Scientist: How does a minibinder cover a site where greasy strand residues lie among acidic and basic side chains and exposed backbone? That is the problem posed by this SpoVT-AbrB domain-containing protein from Bacillaceae.

The target sequence is MVIFTGKTYKNDKGYLYIPVTWREEFNLRSGKVVGIDYKNDCLVIDSKPSREYKQKIDSKGNLTIPLDLREKLHSNNFHIIIEQLEERIILAPILD

The starting binder is MTLEEIQAILREHLADLERELAAAEGSGRRSREEVEDLQDRVMRVRVMLGNPPLINFLTDEFGPEEALRQVMGDEAASEQLRRRQ

The two are predicted to dock like this:
Amino acid sequence: MVIFTGKTYKNDKGYLYIPVTWREEFNLRSGKVVGIDYKNDCLVIDSKPSREYKQKIDSKGNLTIPLDLREKLHSNNFHIIIEQLEERIILAPILD
Amino acid sequence: MTLEEIQAILREHLADLERELAAAEGSGRRSREEVEDLQDRVMRVRVMLGNPPLINFLTDEFGPEEALRQVMGDEAASEQLRRRQ
Repeated sequence: MVIFTGKTYKNDKGYLYIPVTWREEFNLRSGKVVGIDYKNDCLVIDSKPSREYKQKIDSKGNLTIPLDLREKLHSNNFHIIIEQLEERIILAPILD
Repeated sequence: MTLEEIQAILREHLADLERELAAAEGSGRRSREEVEDLQDRVMRVRVMLGNPPLINFLTDEFGPEEALRQVMGDEAASEQLRRRQ
């Protein structure tokens, strides 16, 4: 099931806050290393070891998005979406 | 299955949901929780229709049938897919 959190990611800020509920459900505690990939103008974030980029969730629950990925993105605002089946966070561009 | 075909399925489902939501709001016979669930389903389908990148992502990851199931639920997806046989 896809869940729209109602929260947004701003690419000019470059960090993603992961809500506590989803950090707990997906076992994404502070200090956990997650994988990030670019696909179809979206970013996908999960615990798969095969992801190209690795980033650590900081003590506040924030995740820094690598500059290389930020430069591939053409939108500044993104929906923060939960994909429950594979326990993923998806950043999808907000289109006008 | 093409992006246009997926969008057509989502539009048809959205029309069904909007009729159901209007009936629920007009009658007052549905619980607050049932109305809120319908509103959430409407919102999800509307955002998906406006987001081809997200449709393409889910389709590439799961295939078109499972992508529809992720968005609209198993029963609604199965009904829509049967209609197009």

Colleague: It has to bury the nonpolar surface while giving the polar groups suitable partners. The structures are modeled, and every effect on binding is an estimate that no experiment has tested.

Scientist: The first candidate puts N51E in a binder loop and E61L in helix 3. What happens?

Colleague: The pair is predicted to be severely damaging. Originally, N51 hydrogen-bonds to the backbone of target P93, and E61 forms salt bridges with target K39 and R88. Leucine cannot form such bridges, but the edited binder cannot be placed reliably, so its contacts and each edit's share are unknown.

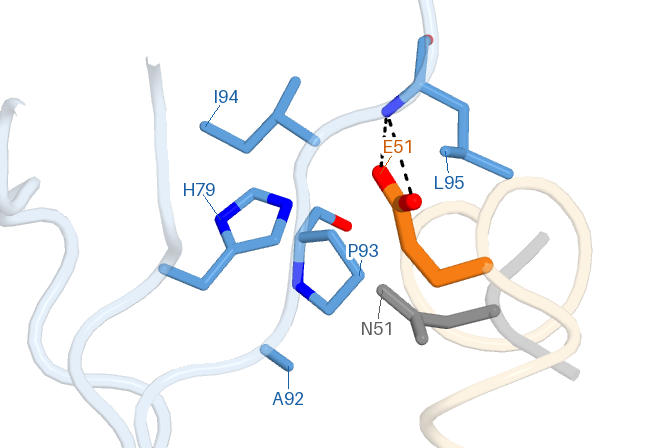
Binder edit N51E near target P93 and L95, with the old side chain gray, the new one orange and target residues blue. Only one of the repeated predictions is pictured each time, with dashes for its possible hydrogen bonds; the discussion ignores those that don't recur across predictions.

Scientist: What about G50Y in helix 2 with L54F in helix 3?

Colleague: That is predicted to be damaging, so the starting design stays. Position 50 only grazes target L95 either way. F54 keeps leucine's contacts with target I81, I90 and A92 but trades F4 for V2, while binder Q70 loses its hydrogen bond to target M1. The added bulk of either ring may shift the fit.

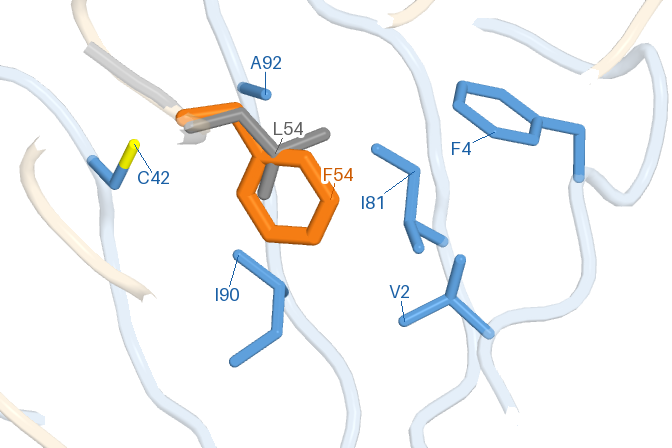
Binder edit L54F among target V2, F4, I81, I90 and A92.

Scientist: And R44G in helix 2 with A77M in helix 5?

Colleague: Together they are predicted to be advantageous, and both enter the best design so far. R44 lies against target F4 and hydrogen-bonds to the backbone of V2, whereas glycine hardly reaches F4. Position 77 has no lasting target contact either way. Binder V71 gains target V2 as binder L54 loses target I90. These contacts do not readily explain the gain.

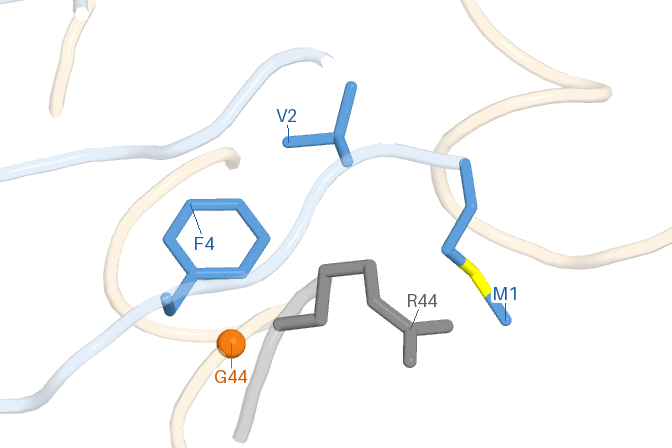
Binder edit R44G beside target M1, V2 and F4.

Scientist: How does N56H in helix 3 fare?

Colleague: It is predicted to be tolerated, with no real change, and is not kept. Histidine rests against target N40, which asparagine only brushes, and binder V71 picks up target F4. Extra contact need not improve a design.

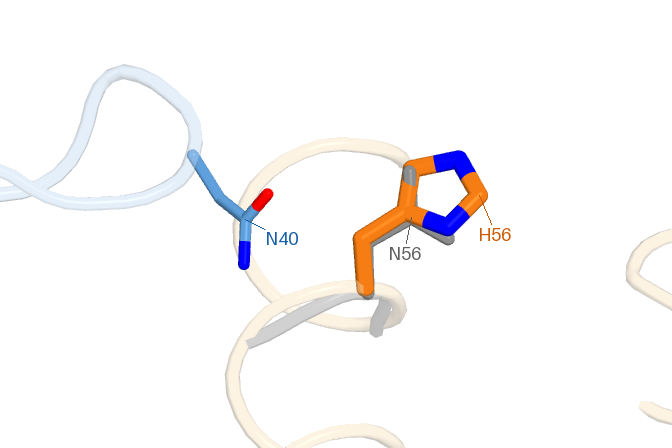
Binder edit N56H next to target N40.

Scientist: Suppose the loop takes N51S and helix 4 takes E66P.

Colleague: This candidate is predicted to be advantageous, and both edits carry forward. Serine preserves the hydrogen bond to the backbone of target P93, while proline gives up a faint touch on target L85. Binder G50 gains a backbone-to-backbone hydrogen bond with target L95, and binder P52 settles against L95 too, though some packing elsewhere is lost. The loop may seat better, but neither edit can be credited alone.

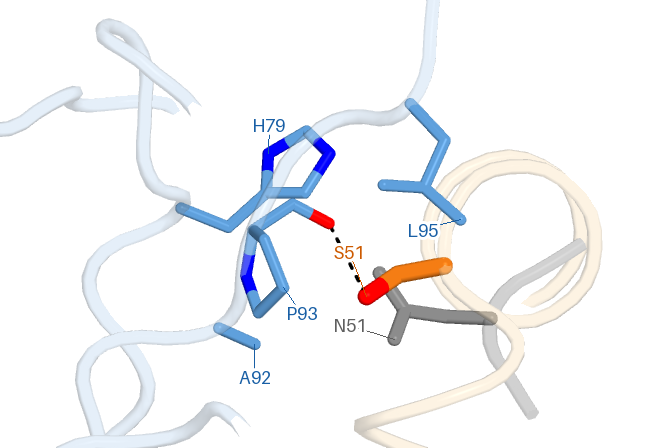
Binder edit N51S near target P93 and L95.

Scientist: What does F62Y do in helix 3?

Colleague: It is predicted to be advantageous and joins the best design so far. Phenylalanine simply leans on target E83, whereas tyrosine hydrogen-bonds to E83 and E86 and lies against E86. Giving those carboxylates a donor plausibly helps, even though binder E61 now sits near both and loses its salt bridge to target K39.

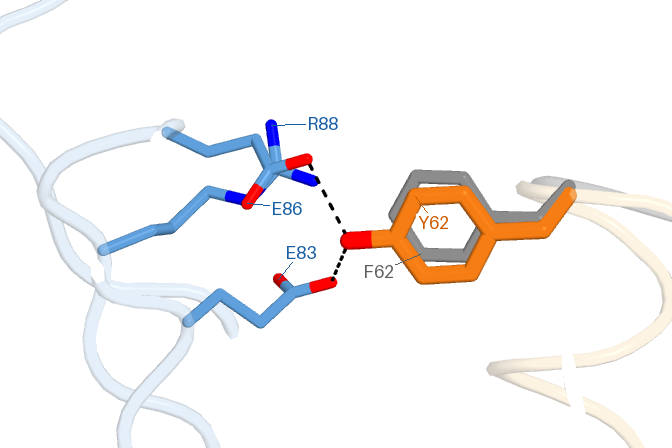
Binder edit F62Y with target E83, E86 and R88.

Scientist: How about E61K, together with A76F in helix 5?

Colleague: The combination is predicted to be severely damaging. E61 pairs with target R88 while sitting near the acidic E83 and E86. Lysine reverses this, bridging to both acids but approaching the positive R88, and binder Y62 loses its packing against E86. Position 76 makes no stable target contact before or after. This candidate cannot separate the two edits.

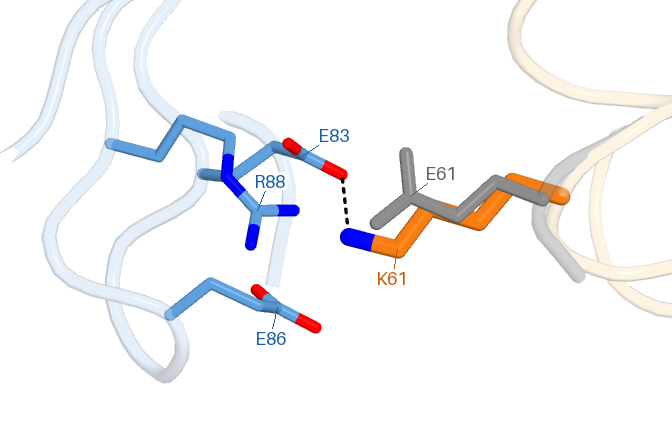
Binder edit E61K among target E83, E86 and R88.

Scientist: And A76F paired with V47T in helix 2?

Colleague: That pair is predicted to be damaging and is dropped. Threonine touches target F4 and H79 just as valine does, and position 76 still has no settled partner on the target. The contacts leave the loss unexplained.

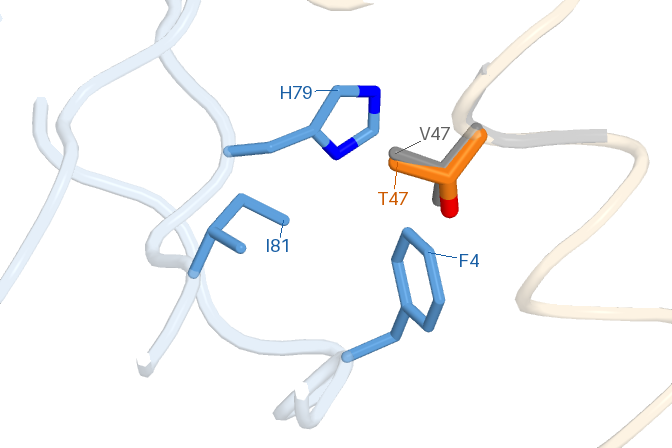
Binder edit V47T beside target F4, H79 and I81.

Scientist: What does V47T do alone?

Colleague: Alone it is predicted to be tolerated, though valine stays. The similarly shaped threonine keeps the contacts with target F4 and H79. This points to A76F as the liability in the previous pair, perhaps through an effect on the binder's own fold.

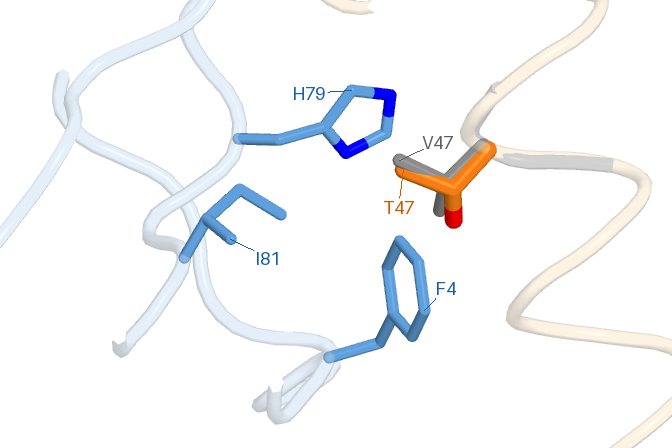
Binder edit V47T with target F4, H79 and I81 around it.

Scientist: What if M48L in helix 2 accompanies E61K?

Colleague: The result is predicted to be severely damaging. Leucine retains methionine's contact with target F4. K61 again bridges to target E83 and E86 while close to R88, and binder Y62 again loses packing against E86. Since both lysine candidates fall so far, I suspect position 61 needs to complement R88, although E61K never appears alone.

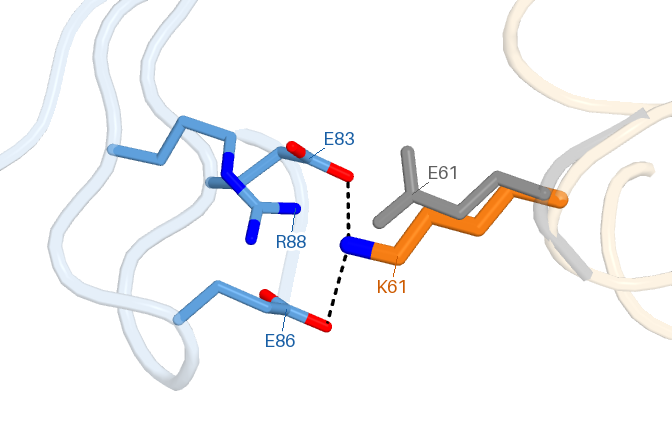
Binder edit E61K near target E83, E86 and R88.

Scientist: How do G44A and, in helix 3, P53I turn out?

Colleague: They are predicted to be highly damaging. Alanine gains packing against target F4, and isoleucine keeps proline's target partners, D41, P93 and L95. However, target L95 loses both its backbone hydrogen bond with binder G50 and its contact with binder P52. Proline's rigid ring may hold that segment in shape.

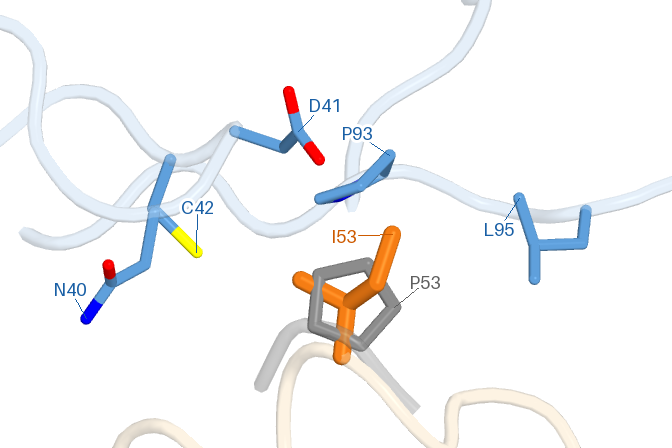
Binder edit P53I beside target D41, P93 and L95.

Scientist: Take F57I with Y62F, both in helix 3. What follows?

Colleague: These are predicted to be tolerated, leaving the best design so far unchanged. Isoleucine keeps F57's contacts with target K39, C42 and I90 but loses V44. F62 lies against target E83 and E86 without hydrogen bonds. The tyrosine hydroxyl therefore seems dispensable alongside I57, for reasons the contacts do not reveal.

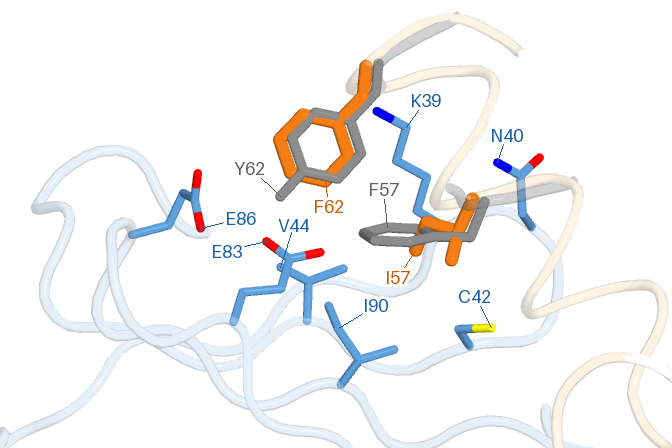
Binder edits F57I and Y62F with target K39, C42, V44, E83, E86 and I90.

Scientist: And G44Q by itself?

Colleague: Glutamine is predicted to be tolerated, with no gain, so glycine remains. It rests against target F4, which glycine scarcely meets. Position 44 evidently has room for a side chain, which makes P53I the likelier cause of the loss seen with G44A.

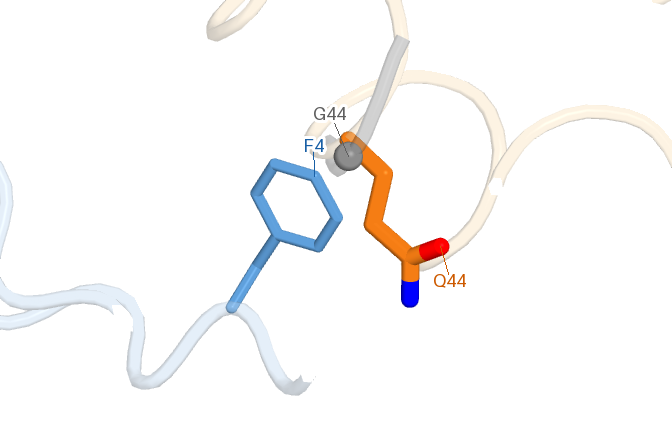
Binder edit G44Q next to target F4.

Scientist: What comes of F57W with Y62H?

Colleague: This pair is predicted to be tolerated and is not adopted. Tryptophan keeps target K39, V44 and I90, exchanges C42 for R88, and hydrogen-bonds to E83. Histidine bonds to target E83 and touches E86, but lacks tyrosine's bond to E86. Binder E61 also ends up clear of those acids, so gains and losses may cancel.

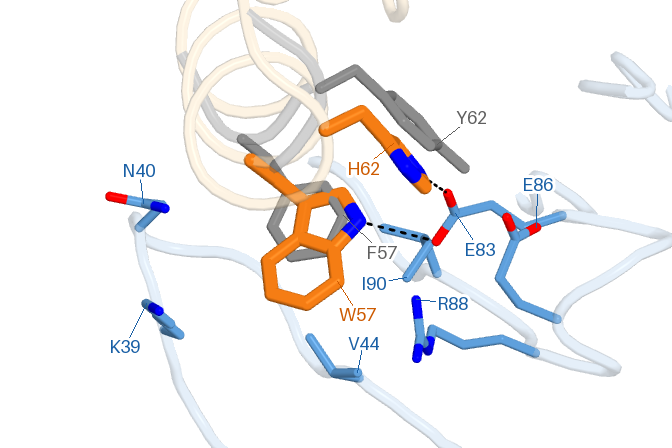
Binder edits F57W and Y62H among target K39, V44, E83, E86, R88 and I90.

Scientist: What about G50K?

Colleague: It is predicted to be damaging. The backbone hydrogen bond to target L95 survives, and binder E61 even regains target K39 and escapes the nearby acids, so the contacts do not account for it. Glycine may suit the turn out of helix 2, which would also fit the result with G50Y.

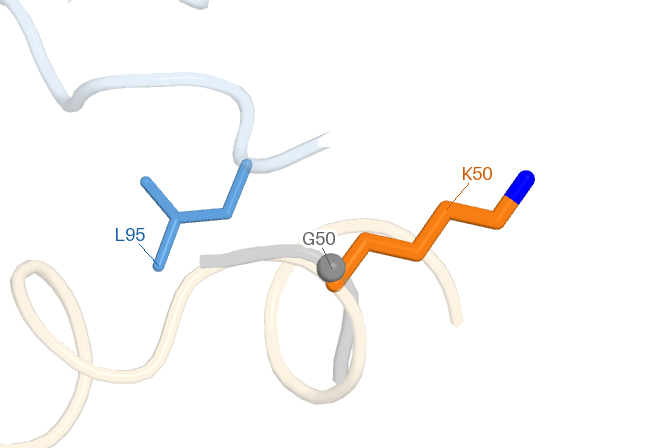
Binder edit G50K beside target L95.

Scientist: And M48L combined with F57W?

Colleague: Together they are predicted to be damaging. L48 still meets target F4, while W57 keeps target K39, V44 and I90, loses C42 and hydrogen-bonds to E83. Leucine may fit less well than flexible methionine, or tryptophan may suit binder H62 better than Y62. Neither edit is isolated.

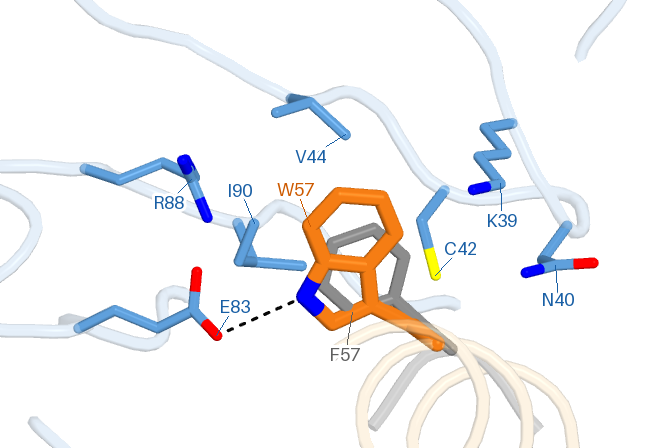
Binder edit F57W near target K39, C42, V44, E83 and I90.

Scientist: Which design is best overall?

Colleague: The one carrying R44G, N51S, F62Y, E66P and A77M. Relative to the start, that set is predicted to be strongly advantageous, and its interface is modeled with confidence.

Its sequence is MTLEEIQAILREHLADLERELAAAEGSGRRSREEVEDLQDRVMGVRVMLGSPPLINFLTDEYGPEPALRQVMGDEAMSEQLRRRQ

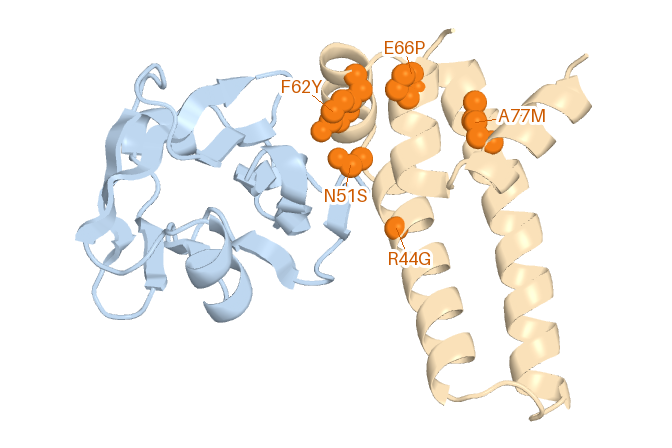
The whole final complex, with the target pale blue, the binder pale orange and side chains that differ from the start as orange spheres.

Scientist: So what does this target want from a binder?

Colleague: The predictions favor nonpolar cover for the strands, with binder M43, V47, M48 and V71 around target F4, binder L54 on target I81 and A92, and binder F57 on target K39, C42, V44 and I90. They also favor hydrogen bonds to the target's backbone, from binder G50 to L95, S51 to P93, and Q70 to M1 and V2, with binder P52 and P53 resting against target L95.

Among the charges, the favored design pairs binder D60 with target K39 and binder E61 with target R88. Alongside binder F57, tyrosine is preferred to phenylalanine at 62, where it reaches target E83 and E86. There is some latitude, with glutamine accepted at binder position 44 and threonine at 47. The predictions argue against replacing G50 or placing phenylalanine at 76 and, from paired edits only, against losing the acid at 61, replacing P53, enlarging L54 or putting leucine at 48.